The starting design is a 93-residue minibinder against a DUF2513 domain-containing protein from Lacticaseibacillus paracasei. All structures and binding effects described here are computed, and none has been measured.

Target sequence: MRLDPDCIRDVLLTVERHTTYSRIVEPACFIADGLVEKYGEEKLLCHIQKAEAAGFFNEFESRTEGDFTIRGLSTVGHEFLLDSFS

Starting design: MKWIIKVSELVPEKDKNGKLVKYIEVRLYRVDENGVRVIARRRFPKSKDAERKIRKVMREIAKEFGLRLEDFKEIPSLGKNGRYYELDDAKLQ

The binder's strands lie against the target around Ala28 to Ala32, and binder Lys6 and Arg27 form salt bridges with target Asp67 and Glu26. A binder loop sets Leu78 among hydrophobic target side chains and makes backbone hydrogen bonds to target Glu41 and Glu65. Each mutant is compared with the parent sequence, the best design up to that point.

## Gly79 to Ala

Gly79 to Ala seems to strongly disfavor complex formation in the model. The glycine backbone hydrogen-bonds to target Glu41, whereas the mutant cannot be placed reliably on the target. The loop may need glycine's small size or backbone freedom.

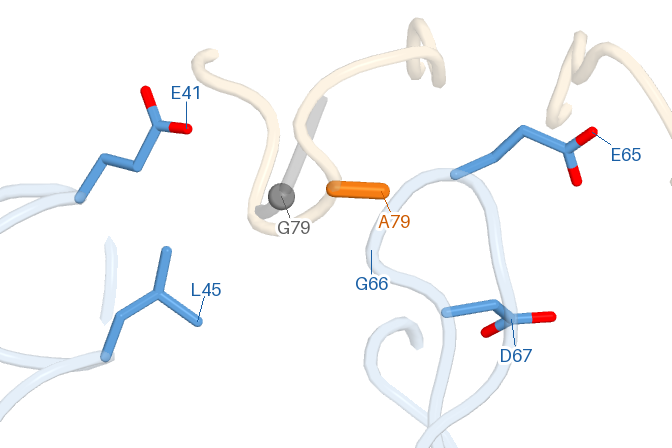
Gly79 to Ala near target Glu41, Leu45 and Glu65, with the old side chain gray, the new one orange and target residues blue. Only one of the repeated predictions is pictured each time, with dashes for its possible hydrogen bonds; some don't hold up in repeat predictions, and the text doesn't count them.

## Lys2 to Arg

Adding Lys2 to Arg should make binding tighter, by prediction. In the first strand, lysine only grazes target Ala32. Arginine rests against that helical residue and hydrogen-bonds to its backbone, probably helped by its longer reach. The mutation is carried forward.

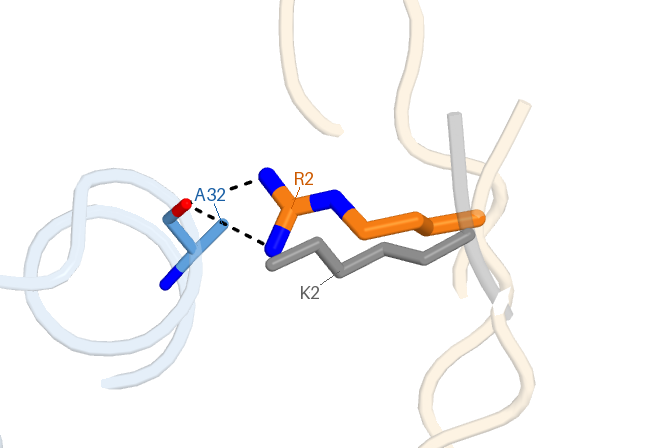
Lys2 to Arg beside target Ala32.

## Tyr29 to Glu

For predicted binding, Tyr29 to Glu is very harmful. This strand tyrosine hydrogen-bonds to target Glu26 and lies against Glu26 and Ala28. The mutant has no dependable docked structure, plausibly because it removes the ring and puts one acid beside another.

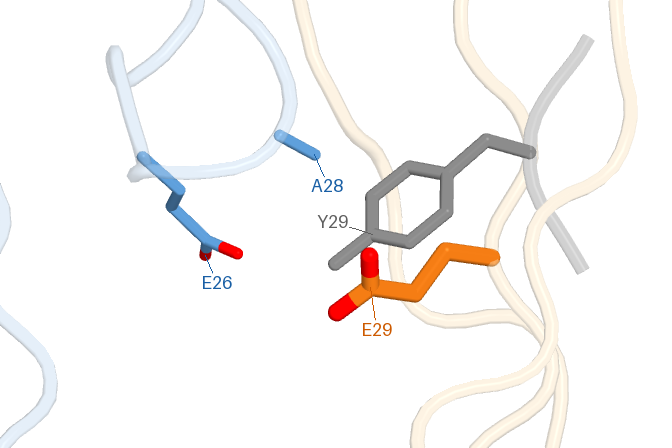
Tyr29 to Glu with target Glu26 and Ala28.

## Leu78 to Tyr

Per the model, Leu78 to Tyr probably lowers affinity sharply. Leucine fills a largely hydrophobic target pocket lined by Pro27, Phe30, Ile31, Val36, Leu44, Leu45 and Phe68. With tyrosine no convincing complex emerges, suggesting that the hydroxyl-bearing ring fits poorly.

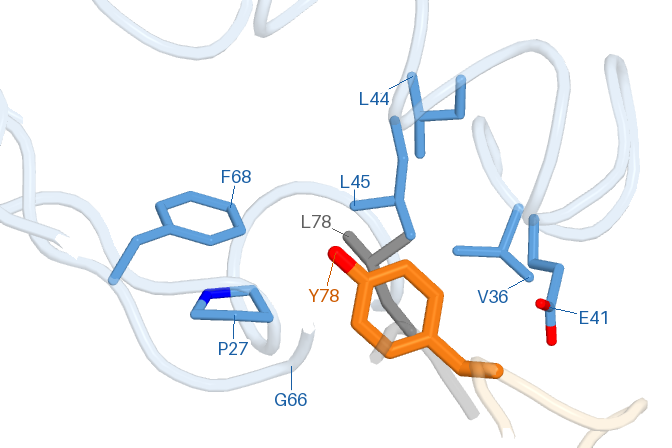
Leu78 to Tyr among target Pro27, Val36, Leu44, Leu45 and Phe68.

## Ser77 to Arg and Lys80 to Arg

The binder bearing Ser77 to Arg and Lys80 to Arg is predicted to perform about like the parent sequence. Arg77, like serine, only brushes target Ile31, Val36 and Glu41. Arg80, in the same loop, keeps the backbone hydrogen bond to target Glu65 but no longer packs against it. Neither mutation is retained.

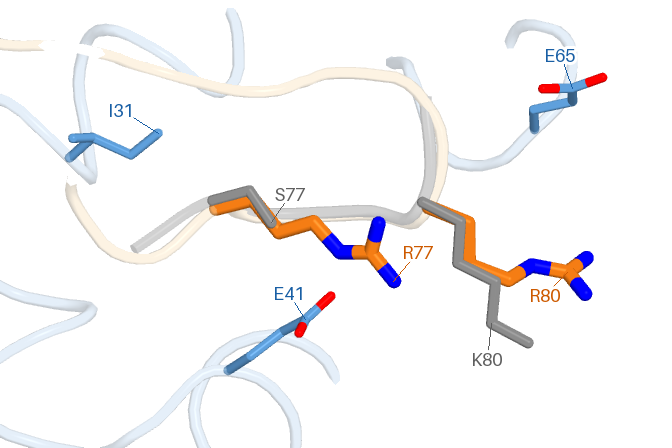
Ser77 to Arg and Lys80 to Arg near target Ile31, Glu41 and Glu65.

## Leu78 to Met

The Leu78 to Met mutant is judged worse than the parent sequence in computed binding. Methionine reaches the same hydrophobic residues but loses contact with target Glu41, and the backbone bond between binder Lys80 and target Glu65 disappears. The flexible side chain may hold the loop less firmly.

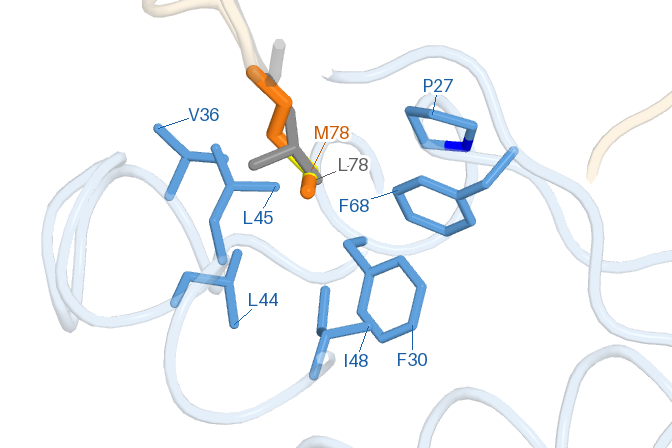
Leu78 to Met among target Pro27, Phe30, Leu44, Leu45 and Phe68.

## Gly35 to Glu

Gly35 to Glu seems to leave predicted complex formation essentially unaffected. This loop glycine scarcely meets target His18, while glutamate leans on target Tyr21. The new contact apparently adds little, and the parent sequence stands.

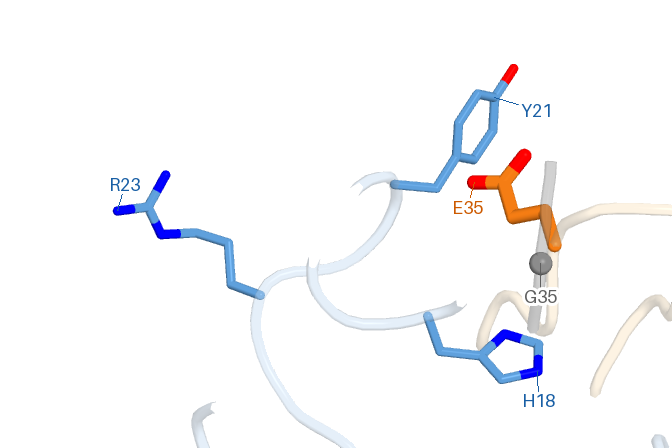
Gly35 to Glu near target His18, Tyr21 and Arg23.

## Lys80 to Phe

Adding Lys80 to Phe is expected to make binding much weaker. Lysine packs against target Glu65 and bonds to its backbone. Phenylalanine instead contacts target Pro27, Ile31, Val36 and Leu45, while binder Leu78 loses Pro27, Phe30 and Ile31. The ring appears to compete for the pocket, and new loop hydrogen bonds to target Glu41 and Gly66 do not compensate.

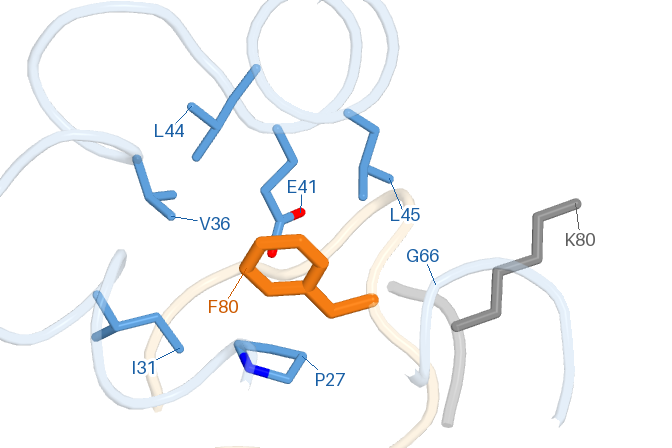
Lys80 to Phe with target Pro27, Ile31, Val36 and Leu45.

## Ser77 to Arg and Asp89 to Glu

For modelled binding, Ser77 to Arg together with Asp89 to Glu is beneficial. Where serine made only glancing contacts, Arg77 now forms a salt bridge with target Glu41. Loop position 89 has no lasting target contact before or after, and binder Val36 loses its packing with target His18.

The salt bridge is a plausible explanation, but it did not form when Arg77 accompanied Arg80, and neither mutation is tested alone. Both are carried forward.

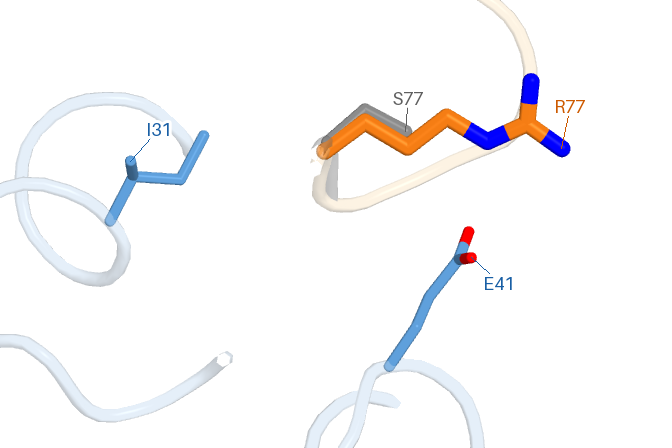
Ser77 to Arg beside target Ile31 and Glu41.

## Lys6 to Arg

Per the model, Lys6 to Arg probably boosts affinity. Arginine preserves this strand position's salt bridge with target Asp67 and adds a hydrogen bond to the backbone of target Gly66, as its multiple donor groups allow. Binder Lys80 and Asn81 also gain hydrogen bonds to target Glu65 and Thr64, respectively. The mutation joins the parent sequence.

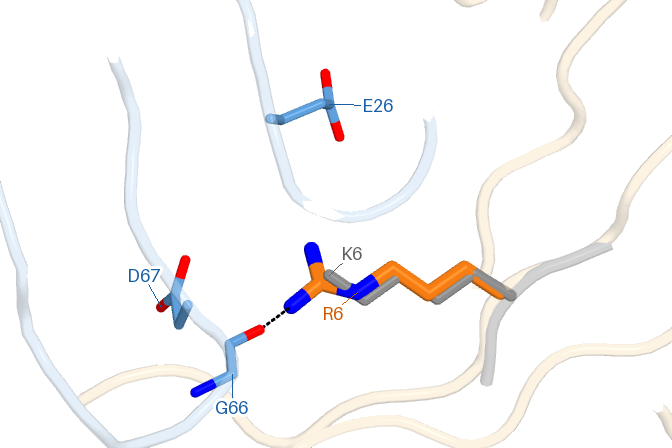
Lys6 to Arg with target Glu26, Gly66 and Asp67.

## Leu78 to Ile

The binder bearing Leu78 to Ile is predicted to underperform the parent sequence by a wide margin. Isoleucine stays in the pocket but misses target Phe30 and Val36. The links from binder Arg6 to target Gly66 and from Arg77 to Glu41 are lost, as is one from Lys80 to Glu65. Branching closer to the backbone may shift the loop, so shape seems to matter alongside hydrophobicity.

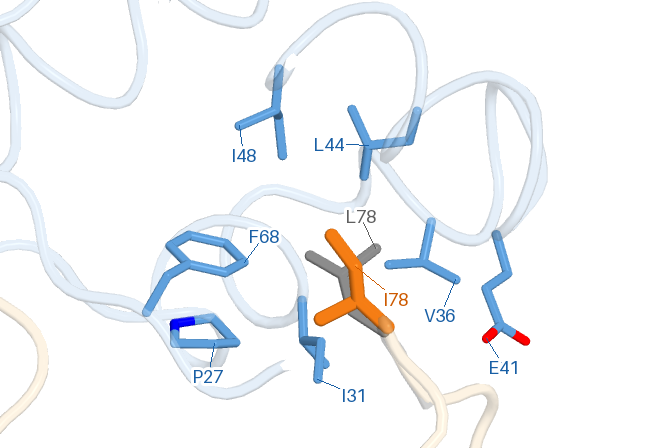
Leu78 to Ile among target Pro27, Ile31, Val36, Leu44 and Phe68.

## Val11 to Tyr and Lys80 to Arg

The mutant with Val11 to Tyr and Lys80 to Arg is judged worse in predicted binding. Loop residue Val11 rests on target Arg63, whereas tyrosine only skims Thr64. Arg80 keeps the backbone-to-backbone bond with target Glu65 but drops the additional one. Binder Arg6 also loses its bond to target Gly66, and Arg77 its salt bridge. The cost cannot be assigned to either mutation alone.

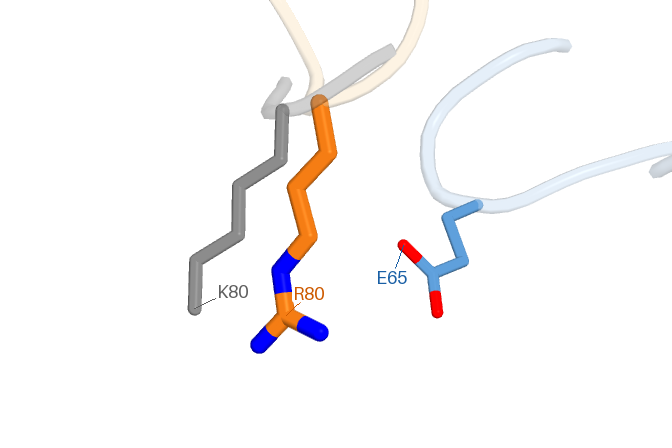
Lys80 to Arg beside target Glu65.

## Val36 to Gly

Binder Val36 to Gly seems to strongly disfavor complex formation in the model. Valine sits against target Cys29, and without it no reliable binding arrangement is found. Glycine removes that packing and may also loosen the strand.

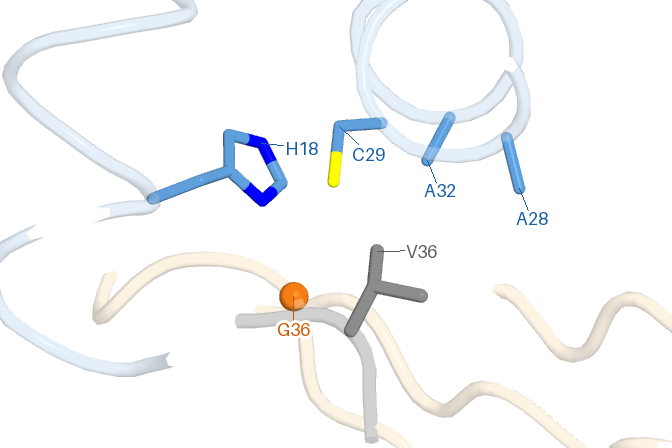
Binder Val36 to Gly near target His18, Ala28, Cys29 and Ala32.

## Gly79 to Arg and Tyr84 to Ala

Adding Gly79 to Arg and Tyr84 to Ala should make predicted binding much weaker. Arg79 trades the backbone bond to target Glu41 for contact with Leu45 and Gly66. Strand residue Tyr84 covers target Ala28 and Ile31, while alanine barely reaches Ile31. Binder Lys80 and Asn81 lose hydrogen bonds to target Glu65 and Thr64, and binder Arg27 approaches the like-charged target Arg63. Either mutation could contribute, though the earlier Ala79 result suggests that losing glycine is costly in itself.

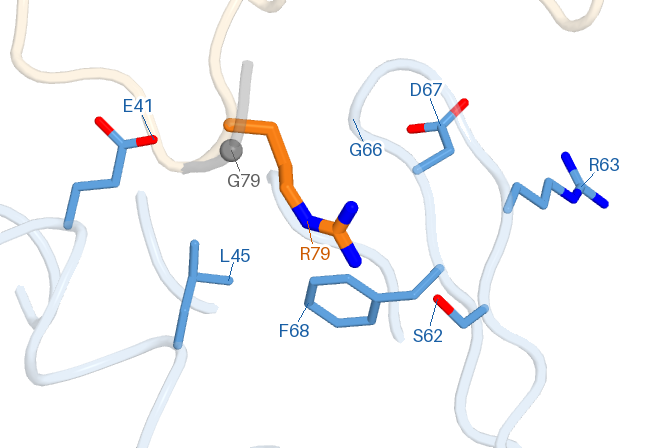
Gly79 to Arg near target Glu41, Leu45, Arg63 and Gly66.

## Arg2 to Trp

For computed binding, Arg2 to Trp is very harmful. Tryptophan still contacts target Ala32 but lacks arginine's hydrogen bond to its backbone. Binder Lys80 also exchanges its hydrogen bonds to target Glu65 for simple packing. Bulk apparently cannot replace a well-placed donor at position 2.

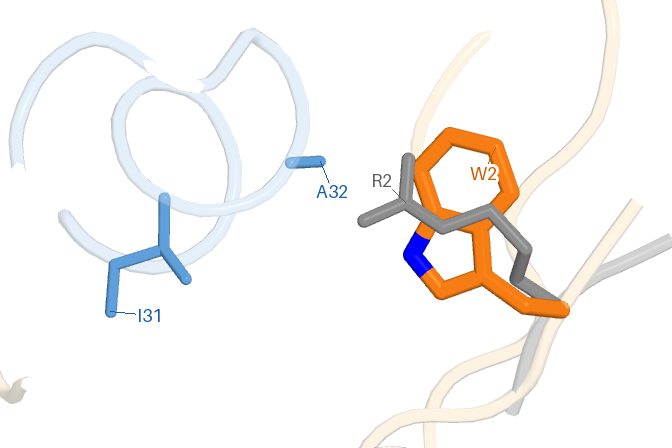
Arg2 to Trp beside target Ile31 and Ala32.

## Leu78 to Glu

Per the model, Leu78 to Glu probably lowers affinity greatly. Leucine occupies the hydrophobic pocket, but the mutant yields no trustworthy complex. Burying a carboxylate there, close to target Glu41, is likely unfavorable.

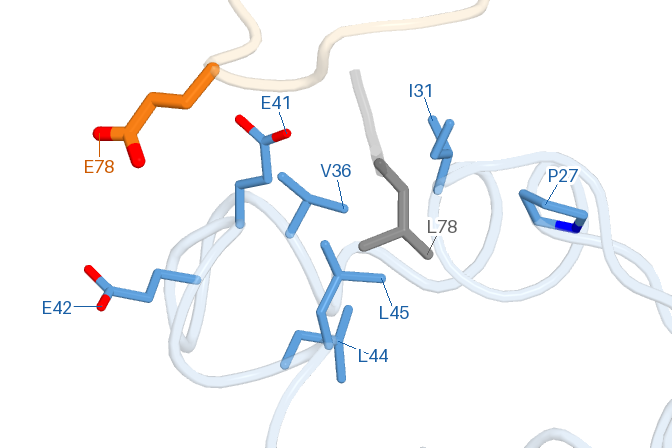
Leu78 to Glu, laid onto the parent sequence's pose, with target Pro27, Ile31, Glu41, Leu44 and Leu45.

## The final design

The best design combines Lys2 to Arg, Lys6 to Arg, Ser77 to Arg and Asp89 to Glu. It is predicted to bind far better than the starting design, with a confidently modelled interface.

Final design: MRWIIRVSELVPEKDKNGKLVKYIEVRLYRVDENGVRVIARRRFPKSKDAERKIRKVMREIAKEFGLRLEDFKEIPRLGKNGRYYELDEAKLQ

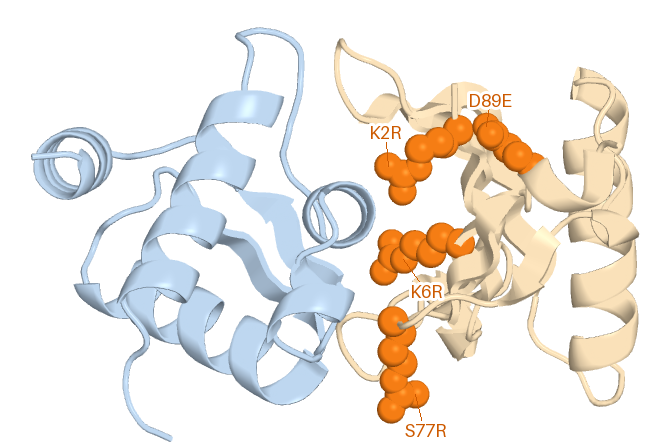
The final complex, with the target pale blue, the binder pale orange and side chains that differ from the start as orange spheres.

The predictions favor leucine at binder position 78 in the target's hydrophobic pocket, ahead of methionine, isoleucine, tyrosine or glutamate. They favor glycine at 79 and lysine at 80, with the loop backbone bonded to target Glu41 and Glu65. Binder Tyr29 and Val36, and possibly Tyr84, provide important packing along the target helix around Ala28.

Around this core, the model prefers arginines that reach specific acceptors: position 2 to the target's Ala32 backbone, 6 to Gly66 and Asp67 and, less certainly, 77 to Glu41. It disfavors an acid at 29 or 78, glycine at 36, and aromatic bulk at 2, 78 or 80.